# An antibody Fv against surfactant protein B, one side chain at a time

Our starting design was an antibody Fv, modelled against the saposin B-type domain of canine pulmonary surfactant-associated protein B.

The target: QESKCQLCMFVTTQAGNHSEQATPQAIRQACLSSWLDRQKCEQFVEQHMPRLQTLASGGRDAHTTCQALGACRTTF

The starting design: VH: EVQLVQSGAEVKKPGESLKISCKGSGYIFPLYYIGWVRQMPGKGLEWMGIILTLTGIIRYSPSFQGQVTISADKSITTAYLQWSSLKASDTAMYYCARWGVDPSEDSEHWGQGTLVTVSS VL: DIVMTQTPLSSPVTLGQPASISCRSSQSLVDRDGNTLLYWLQQRPGQPPRLLIYEASNRASGVPDRFSGSGAGTDFTLKISRVEAEDVGVYYCMQRSEKSQTFGGGTKVEIK

Predicted complex (target, then binder):
């Protein structure tokens, strides 16, 4: 069962692979992965948009982005 | 049910190569770290390194950097630990362990271990 | 790297009596959210390690309540209130506040 941290890291990693800027479309498309429960992933993404897009577009790695969103609680 | 099943015991000679495996099941493999831990006979636990296939991150403990290779194949949910040239001092039990990216969760699971014996 | 120091190396205990194991870290293990990234593992003879305590004081699923963890910052304790025969084994503290985890040296609990 996916945690908020795992969902966040997955979608931000997938959306940011080619570019410093993640689009809402790229973030939502990450939820089509066969690895994820699509419904849970889409619910997470819609619950946190547009803040998720803003943070993911800031040039930070996925873990830092997801700490800023409050989905991940790991250390420095 | 989360399971980590490791490949069987190995008896090798110095200079031989070896690749041992850790197959995960019952969870979404790319979303969790897999780490390798060495336990030399009668000794404690030592981290060797970790892999997170979601991001492609592989990190080695300084003592093991350049000594082993950690890899994984997501399509068969399997992580690997590999030596290019074994030494007698590589004789040990090797465990794989899974844990979550969120350290506040009770998500840790261990494989059963792979005994590697290196002797001439 | 964060160094984890355990004492004692060996703790022979009479059945039904308490055991106490100390772990000290070379740096604070408290993250920015106030969580303590200290873990205790049990390794019974011939078995892989298993998680006993996460975040210094939380028992993992299926761990009996005779095990308790305490401490903050750099000084941590694992207590077994009444040692049973199945508690024989080696106990390790472990930290996860760095990119590479580190273990303490282990404490062997045995029945005398």
């Amino acid at each position: 069962q996916e945690s908020k941290c795992q969902l966040c890291m997955f979608v931000t990693t997938q959306a940011g692979n080619h570019s410093e800027q993640a689009t809402p479309q790229a973030i939502r498309q990450a939820c089509l992965s066969s690895w994820l429960d699509r419904q849970k992933c889409e619910q997470f993404v819609e619950q946190h948009m547009p803040r998720l897009q803003t943070l993911a577009s800031g040039g930070r790695d996925a873990h830092t982005t997801c700490q800023a969103l409050g989905a991940c609680r790991t250390t420095f | 049910e989360v399971q980590l099943v490791q490949s069987g015991a190995e008896v090798k000679k110095p200079g031989e190569s070896l690749k041992i495996s850790c197959k995960g099941s019952g969870y979404i493999f790319p979303l969790y770290y897999i780490g390798w831990v060495r336990q030399m006979p009668g000794k404690g636990l030592e981290w060797m390194g970790i892999i997170l296939t979601l991001t492609g991150i592989i990190r080695y403990s300084p003592s093991f950097q350049g000594q082993v290779t950690i890899s994984a194949d997501k399509s068969i949910t399997t992580a690997y630990l590999q030596w290019s040239s074994l030494k007698a001092s590589d004789t040990a039990m090797y465990y794989c362990a899974r844990w979550g990216v969120d350290p506040s969760e009770d998500s840790e699971h261990w494989g059963q271990g792979t005994l590697v014996t290196v002797s001439s | 790297d964060i160094v984890m120091t355990q004492t004692p190396l060996s703790s022979p205990v009479t059945l039904g009596q308490p055991a106490s194991i100390s772990c000290r870290s070379s740096q604070s293990l408290v993250d920015r959210d106030g969580n303590t990234l200290l873990y205790w593992l049990q390794q019974r003879p011939g078995q892989p390690p298993r998680l006993l305590i996460y975040e210094a004081s939380n028992r993992a699923s299926g761990v009996p309540d005779r095990f308790s963890g305490s401490g903050a910052g750099t000084d941590f304790t694992l207590k077994i209130s009444r040692v049973e025969a199945e508690d024989v084994g080696v106990y390790y503290c472990m930290q996860r506040s760095e990119k590479s985890q580190t273990f303490g040296g282990g404490t062997k609990v045995e029945i005398k």

Every structure and outcome here came from a computed assessment of the interface, not from measurement. Numbering runs sequentially along each chain, without an antibody scheme.

Heavy-chain I28, P30, L31 and Y32, all in CDR-H1, lay across target E2, Q6, F10 and W35. Heavy-chain L54 and V101 met the helix bearing target M9. Along the target's C-terminal loop, heavy-chain S104 hydrogen-bonded to R73, while light-chain D31 and L37 rested against target T75. Each new design made one change to the best so far, which we will call the incumbent.

## The heavy-chain loops along the target helix

We begin with heavy-chain T55K, in CDR-H2. Benchmarked against the incumbent, this design ranked far lower for predicted binding. The threonine had only grazed target M9 and T13, and with lysine the complex could not be placed reliably. Perhaps a long, charged side chain did not suit the starting arrangement. Threonine stayed.

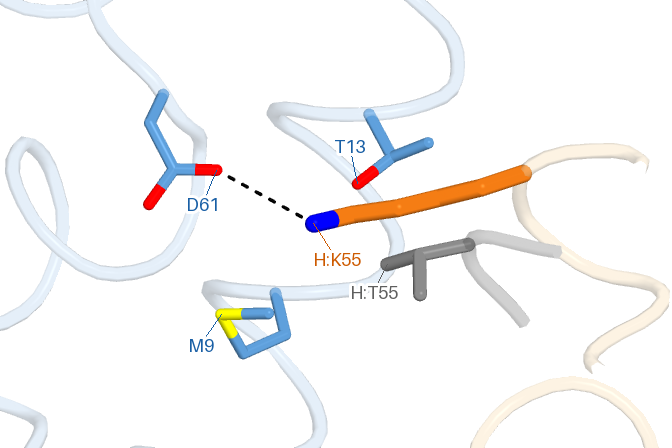
Heavy-chain T55K, with the old side chain in gray, the new one in orange, and target M9, T13 and D61 in blue. Each close-up shows one of several predicted models, with close polar atoms joined by dashes; the text follows the consensus of the predictions, so the two can differ.

For heavy-chain Y32L, in CDR-H1, the computed binding verdict was unfavorable. The tyrosine had lain against target Q6 and hydrogen-bonded to it, whereas the leucine design gave no trustworthy structure. A leucine side chain cannot bond to a glutamine's amide, which may have been part of the cost.

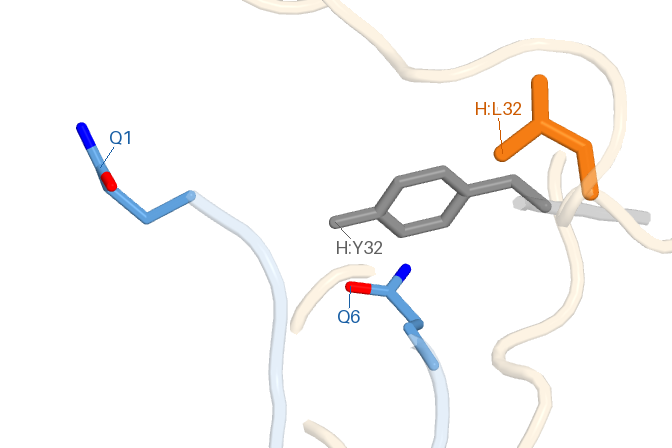
Heavy-chain Y32L beside target Q1 and Q6.

Heavy-chain D102Y, in CDR-H3, was predicted to make a looser binder than the incumbent. The aspartate had just brushed target C5 and R73, and the tyrosine design's position was uncertain. A small acid plausibly suited the neighborhood of that arginine better than a bulky, neutral ring. The starting design remained in place.

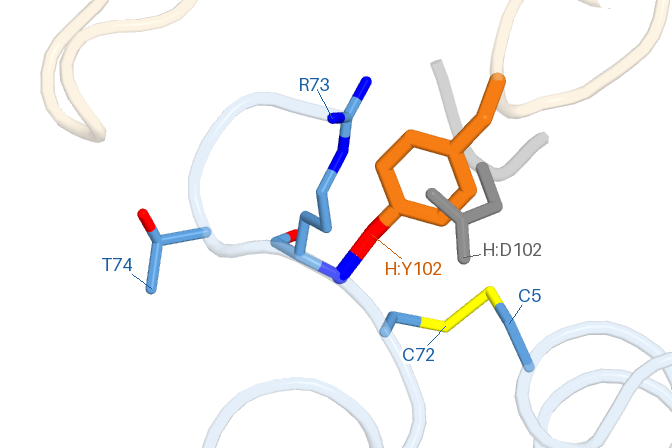
Heavy-chain D102Y with target C5, C72, R73 and T74.

Next came heavy-chain L52Y, in CDR-H2. If tested, it was expected to come out ahead of the incumbent. Leucine had scarcely reached target M9, but tyrosine packed against it, as aromatic rings often do with methionine.

The Fv also shifted. Heavy-chain L31 gained target L36, and heavy-chain Y33 and I50 reached target F76, while heavy-chain V101 left target M9 and light-chain L37 left target T75. The benefit could have come from the ring, the new seating or both. This design became the incumbent.

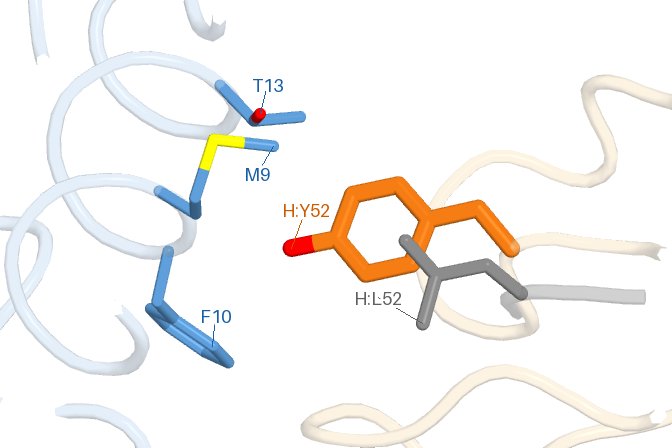
Heavy-chain L52Y with target M9, F10 and T13.

## CDR-H1 and the surface around target Q6 and W35

After heavy-chain L31Y, the modelled interface was plausibly less stable. Leucine had nestled among target E2, Q6, F10 and L36, with a backbone hydrogen bond to Q6. Tyrosine kept those neighbors and bonded to E2, but lost the backbone bond.

Although heavy-chain P30 gained target F10, heavy-chain I28 lost target E2, and both heavy-chain P103 and light-chain D31 lost contacts with target T74. The larger ring seemed to disturb more than its new bond repaid, so leucine stayed.

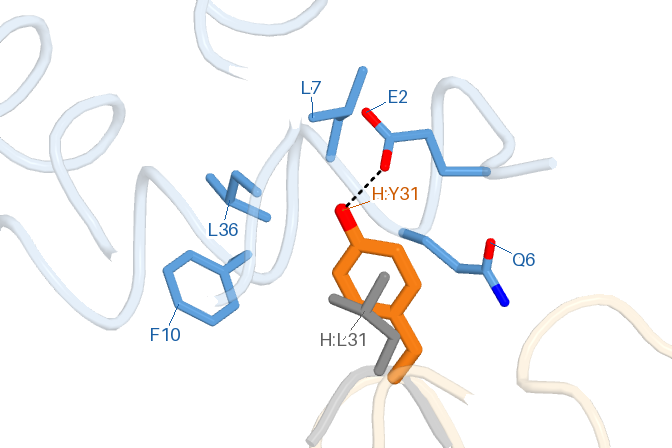
Heavy-chain L31Y among target E2, Q6, L7, F10 and L36.

Heavy-chain Y32A was evaluated for its predicted effect on binding, and the call was strongly unfavorable. In this incumbent the tyrosine only skimmed target Q6, yet alanine left no dependable placement. So faint a contact did not explain so large a loss. Since leucine had also fared poorly here, we might infer that the ring helped shape the loop.

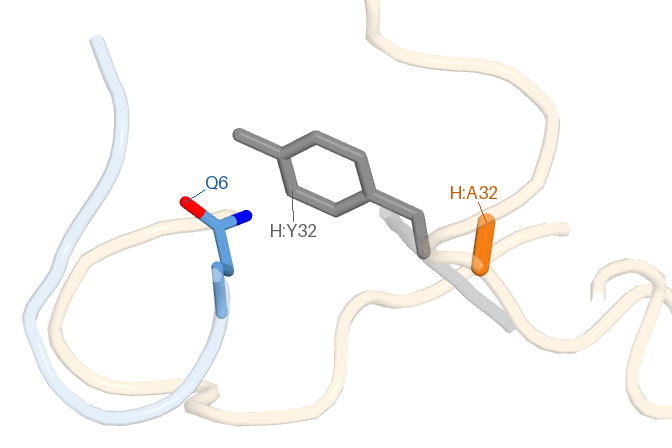
Heavy-chain Y32A beside target Q6.

Set against the incumbent, heavy-chain L31A ranked far lower for computed binding. Leucine had touched target E2, Q6, F10 and L36, a spread that alanine's methyl group could hardly cover, and no reliable complex emerged. Taken with the tyrosine result, this suggested a site suited to a medium-sized hydrophobic side chain.

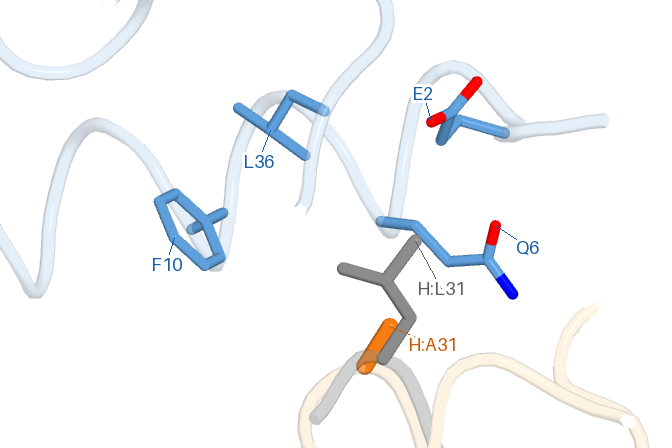
Heavy-chain L31A among target E2, Q6, F10 and L36.

For heavy-chain I28Y, the predicted binding verdict was heavily unfavorable. Isoleucine had rested on target E2 and W35, while tyrosine kept W35 and exchanged E2 for F10. The Fv moved, taking heavy-chain F29 and P30 off target W35 and heavy-chain L31 off target E2. The extra bulk apparently unseated the loop, and the L52Y design remained the incumbent.

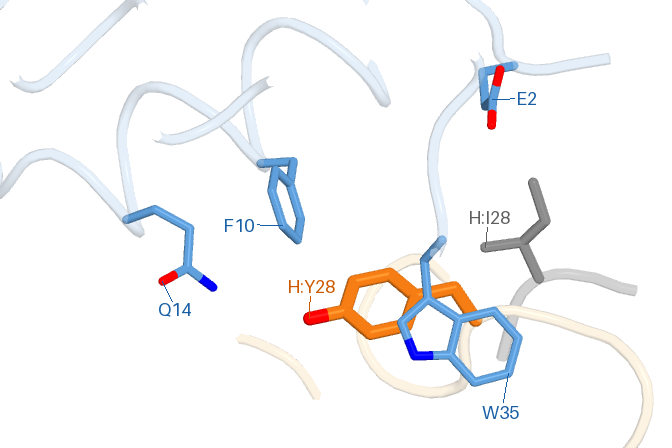
Heavy-chain I28Y with target E2, F10, Q14 and W35.

## The edges of the target's C-terminal loop

Light-chain D33Q, in CDR-L1, was predicted to leave the binder neither tighter nor looser. Aspartate had made only glancing contact with target R73 and T74. The longer glutamine lay against R73 and hydrogen-bonded to its backbone. Giving up a negative charge near the arginine may have offset that gain, and the change was not kept.

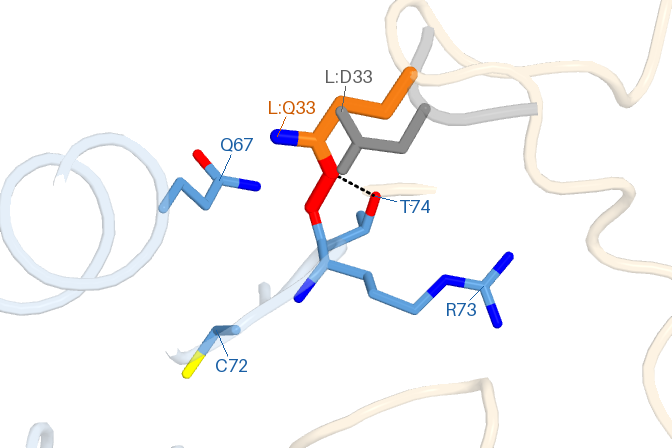
Light-chain D33Q with target Q67, C72, R73 and T74.

Heavy-chain I58V, in CDR-H2, was expected to finish ahead of the incumbent if put to the test. Isoleucine had grazed target F76, and valine, one carbon smaller, made no consistent contact with the target. The contacts did not explain the improvement. The change was carried forward alongside L52Y.

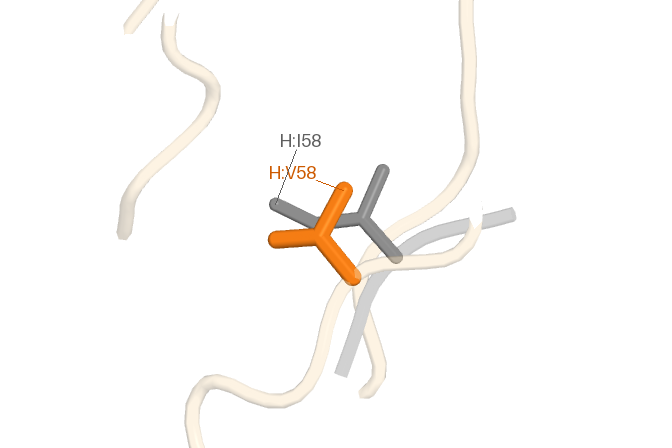
Heavy-chain I58V, with no target residue near enough to be drawn.

## CDR-H2 and the helix from target M9 to Q14

With heavy-chain Y52F, the computed interface was plausibly less stable than the incumbent's. Both rings packed against target M9, but heavy-chain Y32 lost a hydrogen bond to target Q6 that was present in this incumbent, and heavy-chain D102 came off target C5. Only a hydroxyl had been removed, so that group appeared to matter, perhaps by influencing how the Fv sat. Tyrosine stayed.

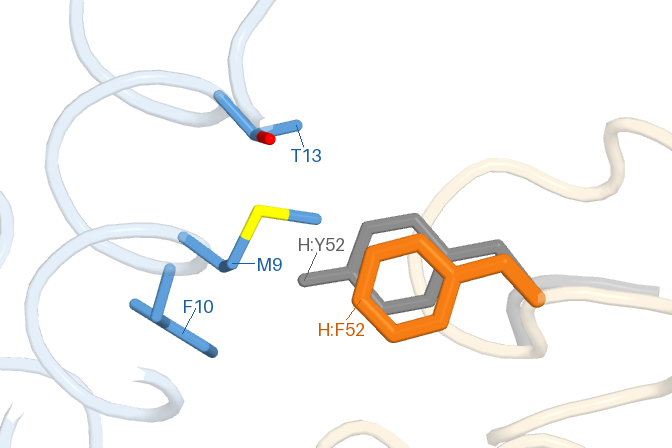
Heavy-chain Y52F with target M9, F10 and T13.

Heavy-chain T55K was then evaluated on the current incumbent, and the call on predicted binding was favorable. Threonine had touched target T13, and lysine's longer chain extended across T13 and Q14. Heavy-chain Y52 gained contact with target T13 and a hydrogen bond to the backbone of target F10, while heavy-chain V101 regained target M9. This design became the incumbent.

Recall that the same change had ranked far lower on the starting design. Heavy-chain L52Y and I58V had arrived in between. The shift that accompanied L52Y may have made room for lysine, although no design separated the influence of those two changes.

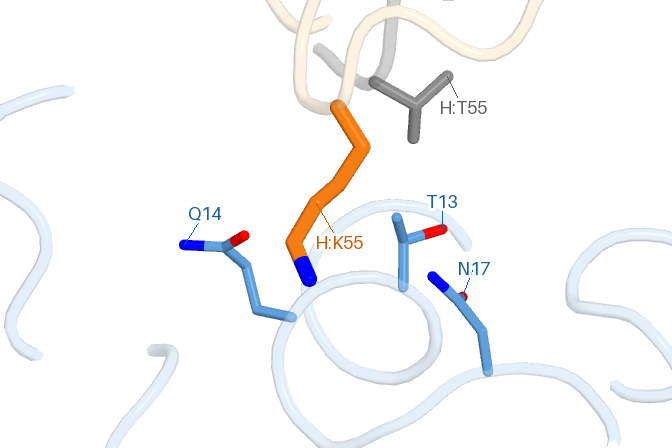
Heavy-chain T55K with target T13, Q14 and N17.

Benchmarked against that incumbent, heavy-chain K55S ranked about equally for predicted binding. Serine gave up target Q14 and hardly reached T13, and heavy-chain Y52 lost its bond to target F10. Elsewhere, heavy-chain I50 and R59 met target F76 as light-chain I2 left it, and heavy-chain P103 moved from target T75 to T74.

These exchanges may have balanced out. Lysine stayed, but neither its charge nor its reach appeared essential.

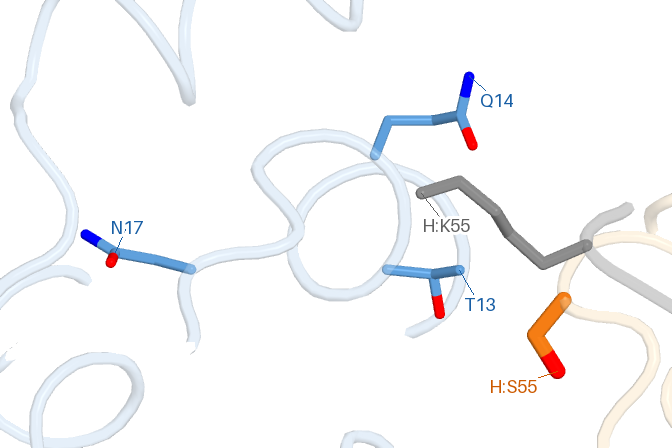
Heavy-chain K55S with target T13, Q14 and N17.

## The light chain along target T74 to F76

For light-chain S97T, in CDR-L3, the modelled binding verdict was neutral. Serine had sat against target F76, whereas threonine only brushed it, and light-chain I2 lost its contact with that ring too. Packing around this terminal residue seemed fairly forgiving. Serine was retained.

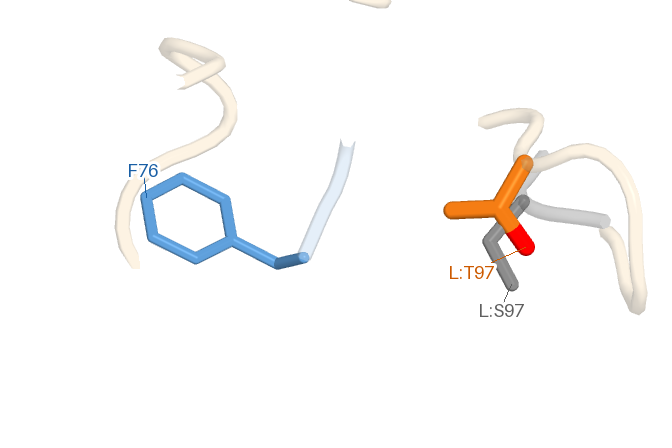
Light-chain S97T beside target F76.

Light-chain R32Y, in CDR-L1, likely left predicted binding about as tight as before. Both residues lay against target T74. The tyrosine design added a backbone-to-backbone hydrogen bond there, but light-chain E98 lost its bond to target T75. One bond may simply have replaced the other, and the incumbent stood.

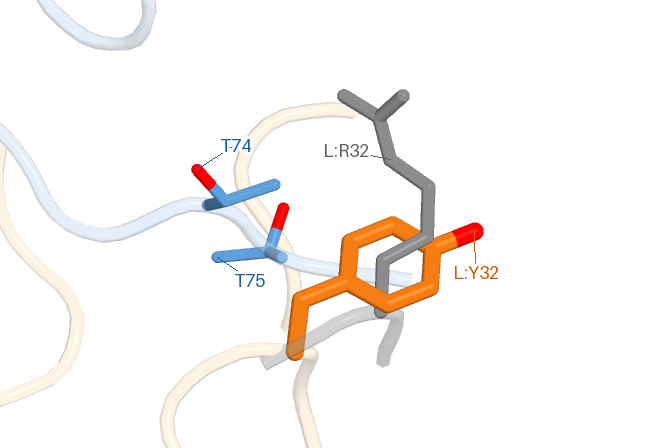
Light-chain R32Y with target T74 and T75.

## The interface as a whole

The best design overall carried heavy-chain L52Y, T55K and I58V. It ranked far above the start for predicted binding, and its interface was modelled with confidence.

Its sequence: VH: EVQLVQSGAEVKKPGESLKISCKGSGYIFPLYYIGWVRQMPGKGLEWMGIIYTLKGIVRYSPSFQGQVTISADKSITTAYLQWSSLKASDTAMYYCARWGVDPSEDSEHWGQGTLVTVSS VL: DIVMTQTPLSSPVTLGQPASISCRSSQSLVDRDGNTLLYWLQQRPGQPPRLLIYEASNRASGVPDRFSGSGAGTDFTLKISRVEAEDVGVYYCMQRSEKSQTFGGGTKVEIK

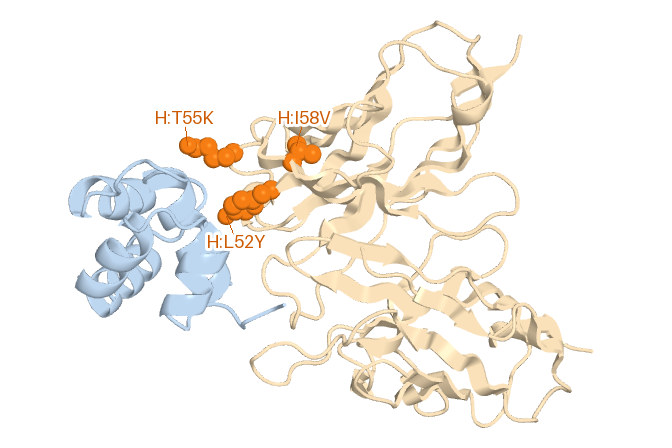
The whole final complex, with the target in pale blue, the binder in pale orange and the side chains changed from the start as orange spheres.

So what did this target want from a binder? The predictions favored a closely fitted CDR-H1, with heavy-chain I28 and P30 against target W35, a medium-sized hydrophobic residue at heavy-chain 31 beside target F10 and L36, and tyrosine at heavy-chain 32 facing target Q6. In CDR-H2 they favored tyrosine at 52, whose ring covered target M9 and which, in the final model, hydrogen-bonded to the helix backbone. Valine was preferred to isoleucine at heavy-chain 58, and with those two in place, lysine or serine served about equally at 55.

Target R73 ended up in polar company, including heavy-chain D102 and S104, light-chain N35 and a salt bridge from light-chain E55, though only D102 among these was varied. Light-chain 32, 33 and 97 each tolerated the one alternative tried, without gain.

On the heavy chain, the predictions argued against tyrosine's bulk at 28, 31 or 102, against shrinking 31 or 32, and against removing the hydroxyl at 52. They favored side chains that fitted the existing surface without pushing their neighbors off the target helix and W35.